Q: What is the target, and where is its site?

A: It is a transglutaminase-like domain-containing protein from Legionella oakridgensis, possibly just one domain of it. The site is largely helical, with adjoining loops, and mixes hydrophobic and polar side chains. The binder is a nanobody, numbered sequentially along its chain. All structures and binding effects here are computed, not measured.

Q: These are the sequences.

Target: MLLNIQYIKSPILSAFYTIYHVPNKNIGHGDIVWARKQIGFFNKDYSNLAHRVMNTKMTRTGQCGEFADLIAYNLKHIAGLPQGTVISKCFVDFMNGSNHAFVKIELPINYLWEHINSRVLFVDGWISKIDNDIYPMDELNFIDFENDIVSSSIYEEESMMLFLASLNGGNPPVLQYEFTEEVYNDGDELCQAMEQFSMNGFNPA

Starting nanobody: QVQLVESGGGLVQPGRSLRLSCAASGYIKSNGFSAWYRQAPGKQRELVASIIGDDIINYADSVKGRFTISRDNGKNTVYLQMNSLKPEDTAVYYCNVGVLKYWGQGTQVTVSS

Backbone model:
């Protein structure tokens, strides 16, 4: 079975538009600490993915970890992914003490990503934000802008590992997993709805 | 959409310096990713230096302390200052803008007496 990358477009774009402020320096440390503390105001637990996602939606502030949280959440709840798809929040530790977080999607064994000879893709919303920080001024540029966000967020395994190595002095870092989730939704009902929608010429958003 | 043109390569003696430039035809994002890679004959392309924004900078161990990556957003240009050049630095040097997105055609650097 071949799965079109367009079905993960909305999860990616939703994360991109949700996070407005991306702290990245000394100032970023204070802003991200403030944002993460807001969860305590609602007596909620930062260890819970849904609570972190709600907090990020409220504060509109995040780093690579918040992008990964939001994209993993969106992939599970709003994408028409096949039952048995595995969604993981991944991270790497770099030799300089910094880290990076992103998402891995692994399709069930009978599926491949369309135009890609793999079951596996990586999704990194933080990369797309740093490479696409200027909004277009007209309709034609807006369509190209969103396509650039999506294409800048999706990587085959070899490309993702090359990028991570570029942040680690050319040395590939070790992939680690914070959490792994399997799609258990009633995929048949959702797939049927999406198939009818696609037959009418609409792309699910 | 973005075309990249490298310049500044050439033949130099060991211990000398070169400055590579990578001029972009489109905007280089102020917070975006840029890098220099190199490929010697018979070897795989390898990272030389990378920069995100103005302050997230990484170097390969073999060039650390000798090479400096920088960029000038006003000139839409990424630079690689190469000091204390060694014969082992001989390669075609490639500019990359965007995470593996846009590539230049490469500029030859040859370090030889």
């Amino acid at each position: 079975m071949l799965l079109n990358i367009q079905y993960i477009k909305s999860p990616i774009l939703s994360a991109f538009y949700t996070i407005y402020h991306v702290p990245n320096k000394n100032i970023g440390h204070g802003d991200i600490v403030w944002a993460r503390k807001q969860i305590g105001f609602f007596n909620k637990d930062y260890s819970n993915l849904a609570h972190r996602v709600m907090n990020t939606k409220m504060t509109r502030t995040g780093q690579c970890g918040e992008f990964a949280d939001l994209i993993a959440y969106n992939l599970k709840h709003i994408a028409g992914l096949p039952q048995g798809t595995v969604i993981s929040k991944c991270f790497v530790d770099f030799m300089n003490g910094s880290n990076h977080a992103f998402v891995k999607i692994e399709l069930p064994i009978n599926y491949l990503w369309e135009h890609i000879n793999s079951r596996v893709l990586f999704v990194d919303g933080w990369i797309s934000k740093i490479d696409n920080d200027i909004y277009p001024m007209d309709e034609l540029n807006f369509i190209d802008f969103e396509n650039d966000i999506v294409s800048s967020s999706i990587y085959e395994e070899e490309s993702m590992m090359l990028f991570l190595a570029s942040l680690n002095g050319g040395n590939p870092p070790v992939l680690q997993y914070e959490f792994t989730e399997e799609v258990y939704n009633d995929g048949d009902e959702l797939c049927q709805a999406m198939e009818q929608f696609s037959m009418n010429g609409f792309n699910p958003a | 959409q973005v075309q990249l043109v490298e310049s500044g390569g050439g033949l130099v003696q060991p211990g000398r310096s070169l400055r590579l430039s990578c001029a972009a035809s489109g905007y280089i994002k102020s917070n975006g990713f840029s890098a220099w890679y190199r490929q010697a004959p018979g070897k795989q392309r390898e990272l030389v230096a990378s920069i995100i924004g103005d302050d997230i900078i990484n170097y390969a161990d073999s060039v650390k302390g000798r090479f400096t990556i920088s960029r000038d957003n006003g000139k839409n240009t990424v630079y690689l200052q190469m000091n204390s050049l060694k014969p082992e630095d001989t390669a075609v040097y490639y500019c990359n803008v965007g995470v593996l997105k846009y590539w230049g055609q490469g500029t030859q650097v040859t370090v030889s007496s």

Is I56M, in the binder's CDR2, a favourable mutation?

A: Yes, it is predicted to be favourable and enters the parent sequence, the best design so far. Neither isoleucine nor the more flexible methionine holds a steady target contact, and binder G32 loses its backbone hydrogen bond to target I130. The contacts do not explain the gain.

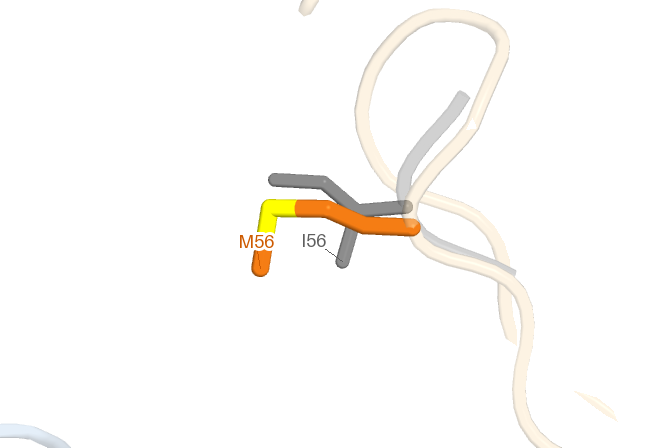
I56M, with no target residue near enough to draw; close-ups show old side chains in gray, new ones in orange and target residues in blue. In every panel, a dashed line is a polar contact in that particular model; the text goes by what most predictions agree on, which may be fewer bonds.

Q: What does I52L, also in CDR2, do to binding strength?

A: Predicted strength decreases, so I52 stays. Isoleucine rests against target W126 and L167, while leucine keeps W126 but trades L167 for I127. Both are equally sized and hydrophobic, so the position of the branch probably matters.

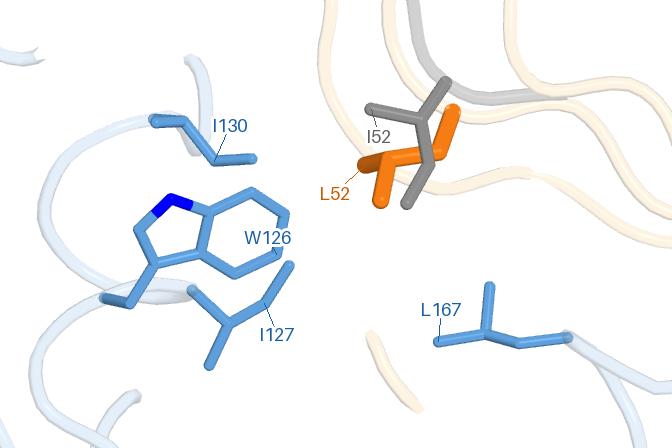
I52L with target W126, I127, I130 and L167.

Q: Is the CDR3 mutant L100Y the better binder?

A: No, it is predicted to be worse and is dropped. Leucine contacts target S159. Tyrosine adds L162 and F163, including a hydrogen bond to the F163 backbone, and binder K101 bonds to target N132. However, binder F33 loses target S166 and framework L47 loses target G170. The bulky ring may gain local contacts by unseating the binder elsewhere.

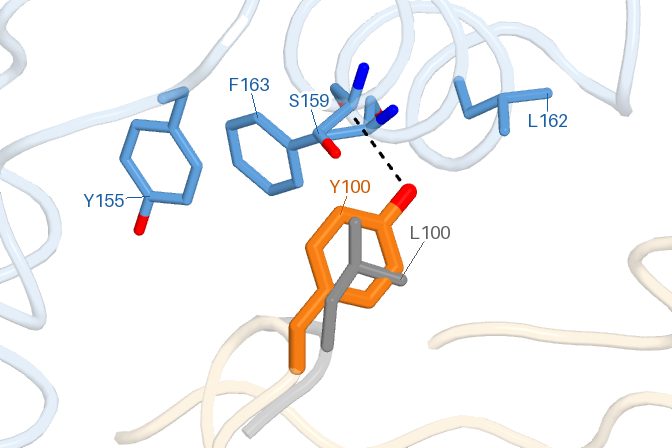
L100Y with target Y155, S159, L162 and F163.

Q: Would swapping the parent sequence for the CDR3 mutant K101Y improve it?

A: No, the prediction is a large setback, and K101 stays. Lysine only grazes target N132 and D148 in the parent sequence, though it forms a salt bridge with D148 in the starting design. The mutant cannot be placed reliably. A flexible positive side chain may suit this polar, acidic spot better than a ring.

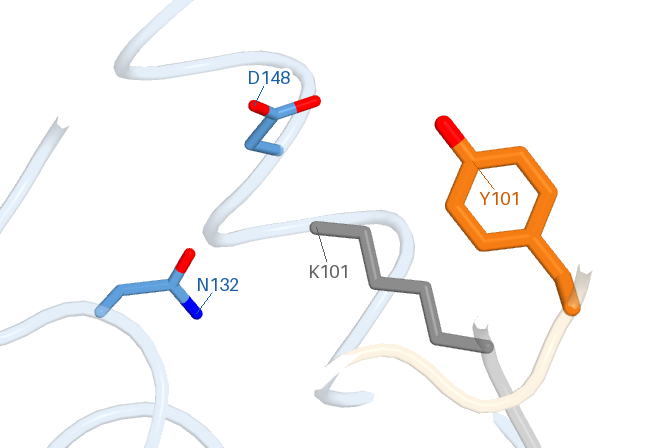
K101Y laid onto the earlier design's pose, with target N132 and D148.

Q: Is V99I/L100M, in CDR3, favourable?

A: No, it is predicted to be strongly unfavourable, and neither mutation is kept. I99 retains valine's contacts with target I127, Y155 and F163, while M100 reaches beyond S159 to L162 and F163. Binder N31 gains a hydrogen bond to target D133, but the backbone bonds from binder positions 33 and 99 to target D131 disappear, as does binder D55's bond to target N26. The longer side chains may shift the loops, though neither can be blamed alone.

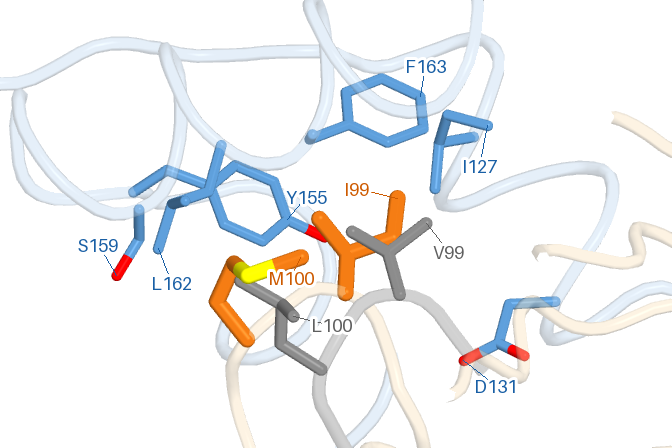
V99I/L100M with target I127, D131, Y155, S159, L162 and F163.

Q: How does Y27W, in CDR1, affect binding strength?

A: Predicted strength is about the same, and the parent sequence stands. Tyrosine lies against target I134, whereas tryptophan finds no lasting partner. Binder V99 also loses its backbone bond to target D131. Neither contact seems essential.

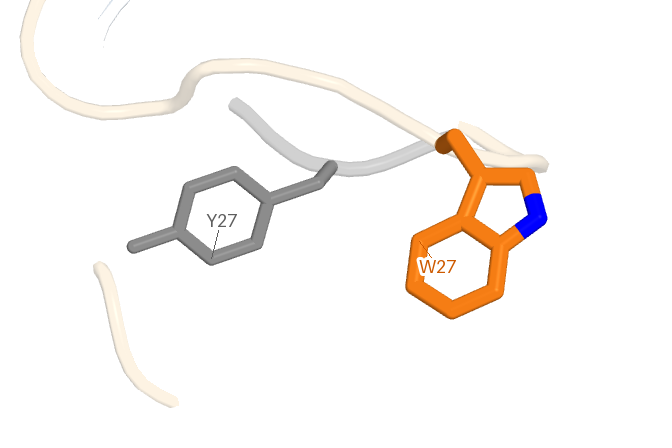
Y27W, with the old binder laid onto the new pose and no target residue near enough to draw.

Q: Does N31G, in CDR1, make a better binder?

A: No, it is predicted to be comparable and is not adopted. Asparagine only brushes target N24 and I130, and glycine still brushes I130. The side chain apparently contributes little.

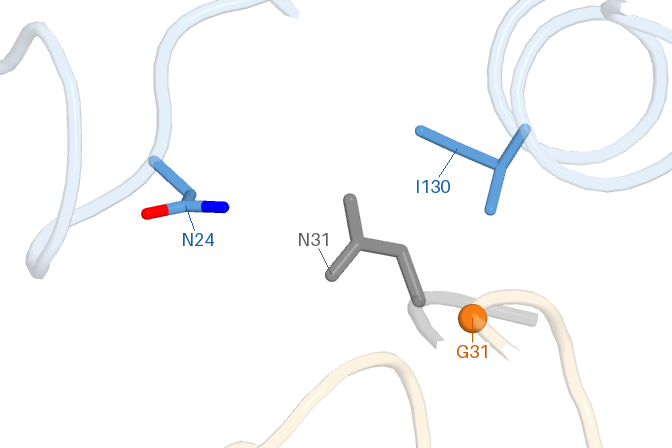
N31G with target N24 and I130.

Q: Would Y59W/V99T, spanning CDR2 and CDR3, improve on the parent sequence?

A: No, it is a lateral move in the predictions and is not carried forward. Either ring at binder position 59 just skims target G169. Threonine, shaped much like valine, keeps target I127, Y155 and F163 and still hydrogen-bonds to D131, while binder K101 gains a salt bridge to target D148. Position 99 may tolerate polarity if its shape is preserved, although the paired mutations could offset each other.

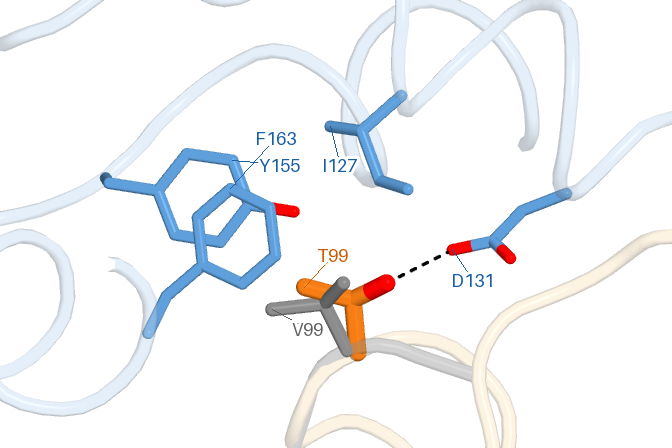
V99T with target I127, D131, Y155 and F163.

Q: Is G32P/D54E, spanning CDR1 and CDR2, a favourable change?

A: No, it is computed to be very unfavourable and is discarded. Binder G32 lightly touches target I130 and D131, and D54 has no regular partner. The mutant has no dependable pose. Proline may forbid a backbone shape that glycine allows, but the effect of D54E cannot be separated out.

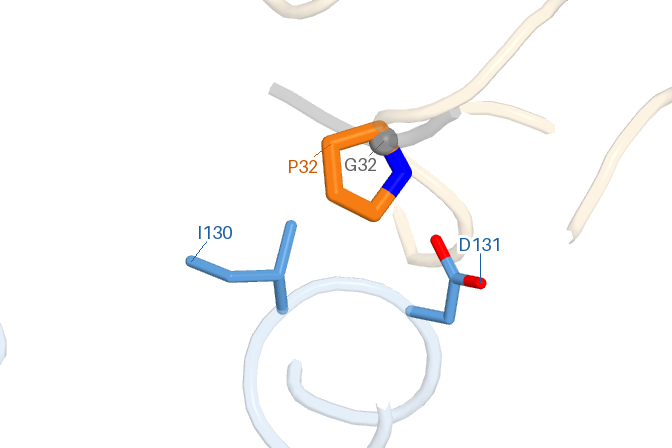
G32P laid onto the earlier design's pose, with target I130 and D131.

Q: What is the impact of N58V/V99L, in CDR2 and CDR3?

A: Predicted binding strength falls sharply, so both are dropped. In the parent sequence, N58 leans on target L167 and V99 sits among target I127, Y155 and F163. The mutant's placement is too uncertain to read contacts from. Together with the isoleucine and threonine mutants, this hints that position 99 has little spare room, but each carries a second mutation.

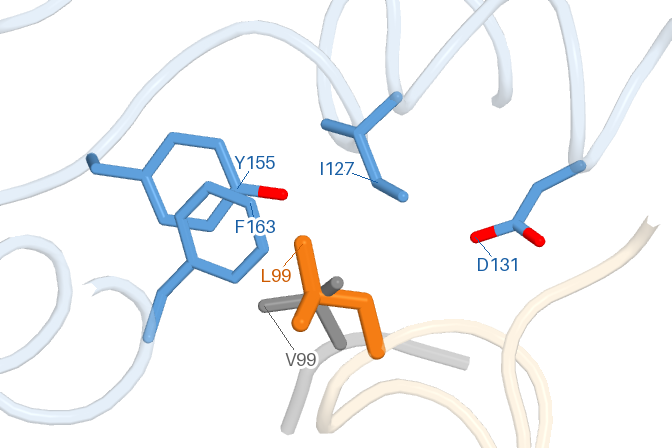
V99L with target I127, D131, Y155 and F163.

Q: Is L100G, in CDR3, the better binder?

A: No, it is predicted to be far worse, and L100 stays. Glycine gives up the contact with target S159, and binder V99 loses its backbone bond to target D131, although binder K29 gains a hydrogen bond to target N132. Glycine probably leaves a gap and loosens the loop. Since the tyrosine and methionine mutants also fare worse, leucine's size and shape seem to suit this spot.

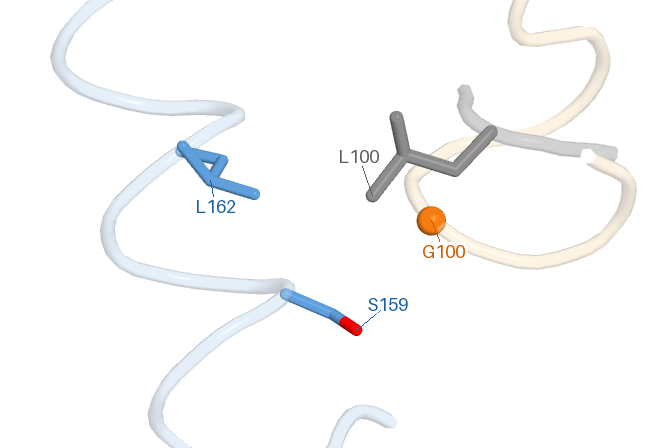
L100G with target S159 and L162.

Q: Would N58D, in CDR2, be an improvement?

A: No, it is a predicted setback, so N58 remains. Aspartate exchanges the packing against target L167 for hydrogen bonds to the backbone of target N168 and G169. These may not repay the lost packing and the cost of drawing a charge out of water.

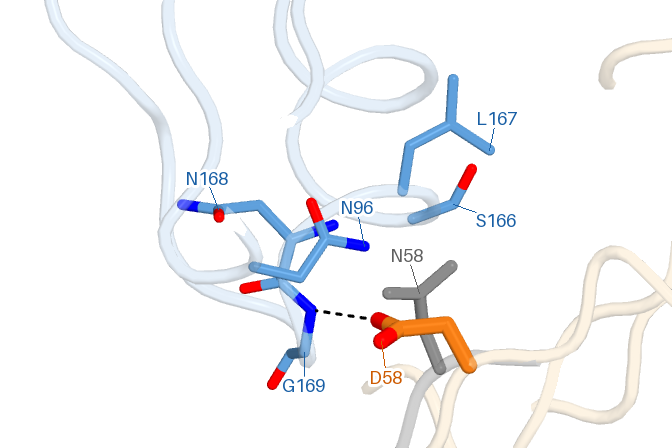
N58D with target N96, S166, L167, N168 and G169.

Q: Is Y27F/S50T, in CDR1 and CDR2, favourable?

A: Yes, the prediction is favourable, and both join the parent sequence. Phenylalanine keeps tyrosine's contact with target I134. Threonine keeps serine's hydrogen bond to the target S166 backbone, though not its packing there, and binder V99 loses its backbone bond to target D131. The contacts show no clear reason for the gain, and neither mutation can take the credit alone.

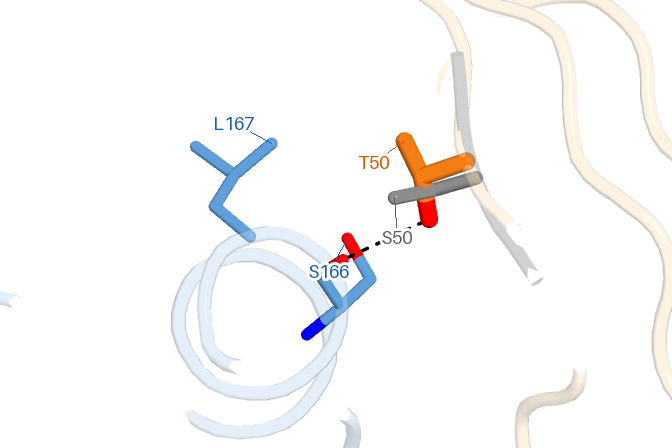
S50T with target S166 and L167.

Q: How does G98R, in CDR3, change binding strength?

A: Predicted strength increases, and R98 is carried forward. Glycine hardly reaches target D131. Arginine lies along it, hydrogen-bonds to its backbone and also bonds to target N132. Binder K29 gains target I134, and target I127 now meets binder F33 instead of V99. A long, positive hydrogen-bond donor plausibly suits this polar, acidic patch.

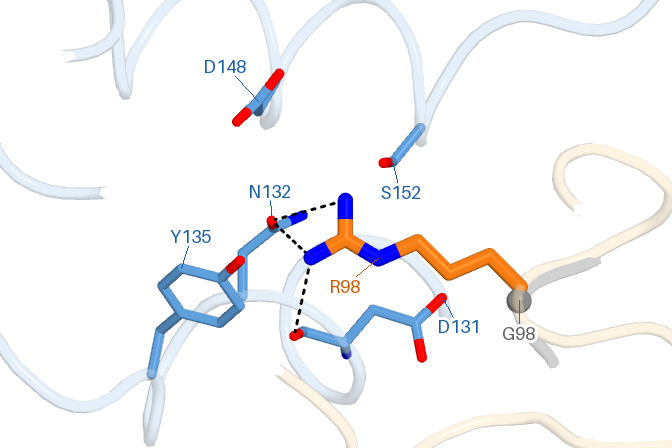
G98R with target D131, N132, Y135, D148 and S152.

Q: Does K29R/F33P, in CDR1, give a better binder?

A: No, it is predicted to be much worse, and the parent sequence stands. Lysine packs against target I134, whereas arginine only grazes I134 and D131. Proline keeps phenylalanine's contacts with target I127 and F163 but loses the backbone bond to D131, as might be expected without an amide hydrogen. Binder L47 leaves target G169 and G170, and binder I52 trades target I127 for F163. New bonds from binder N58 and K101 to the backbones of target L167 and S151 apparently do not compensate. Either mutation could contribute.

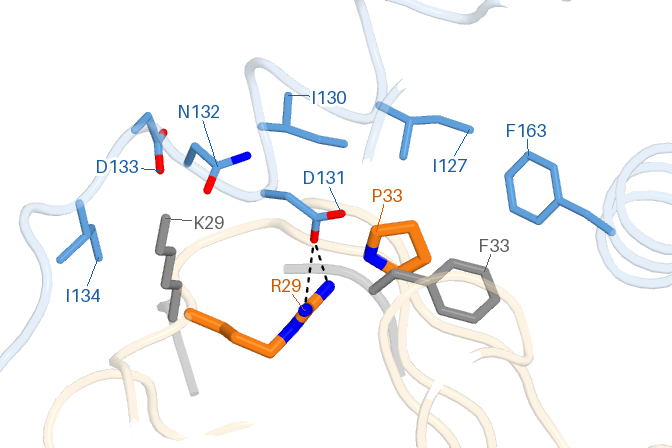
K29R/F33P with target I127, I130, D131, N132, D133, I134 and F163.

Q: Which design is best overall?

A: Y27F/S50T/I56M/G98R, which is predicted to bind far better than the starting nanobody, with a confidently modelled interface.

Final nanobody: QVQLVESGGGLVQPGRSLRLSCAASGFIKSNGFSAWYRQAPGKQRELVATIIGDDMINYADSVKGRFTISRDNGKNTVYLQMNSLKPEDTAVYYCNVRVLKYWGQGTQVTVSS

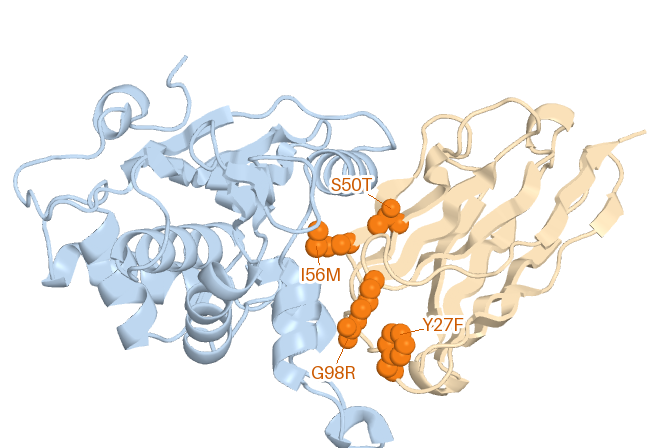
The final complex, with the target pale blue, the binder pale orange and side chains that differ from the start as orange spheres.

Q: What does this target want from a binder?

A: The predictions favour closely fitted hydrophobic side chains on its helices. Binder F33 covers target I127 and F163, I52 meets W126 and I127, the compact V99 meets Y155 and F163, and L100 meets S159 and L162. In the final model, binder M56 also reaches target W126, while framework L47 covers S166, G169 and G170.

Around that core, they favour long, positive side chains: binder R98 at target D131 and N132, K101 at S151, and K29 lying against I134. A neutral N58 suits target L167. Hydrogen bonds join binder T50 to the target S166 backbone, the F33 backbone to target D131, and D55 to target N26. Binder positions 27 and 31 look more forgiving.

The predictions discourage leucine at binder position 52, aspartate at 58, glycine or tyrosine at 100, and tyrosine at 101. Less certainly, since these come in pairs, they discourage proline at 32 or 33 and larger side chains at 99. Extra local contacts do not ensure better predicted binding when others are lost.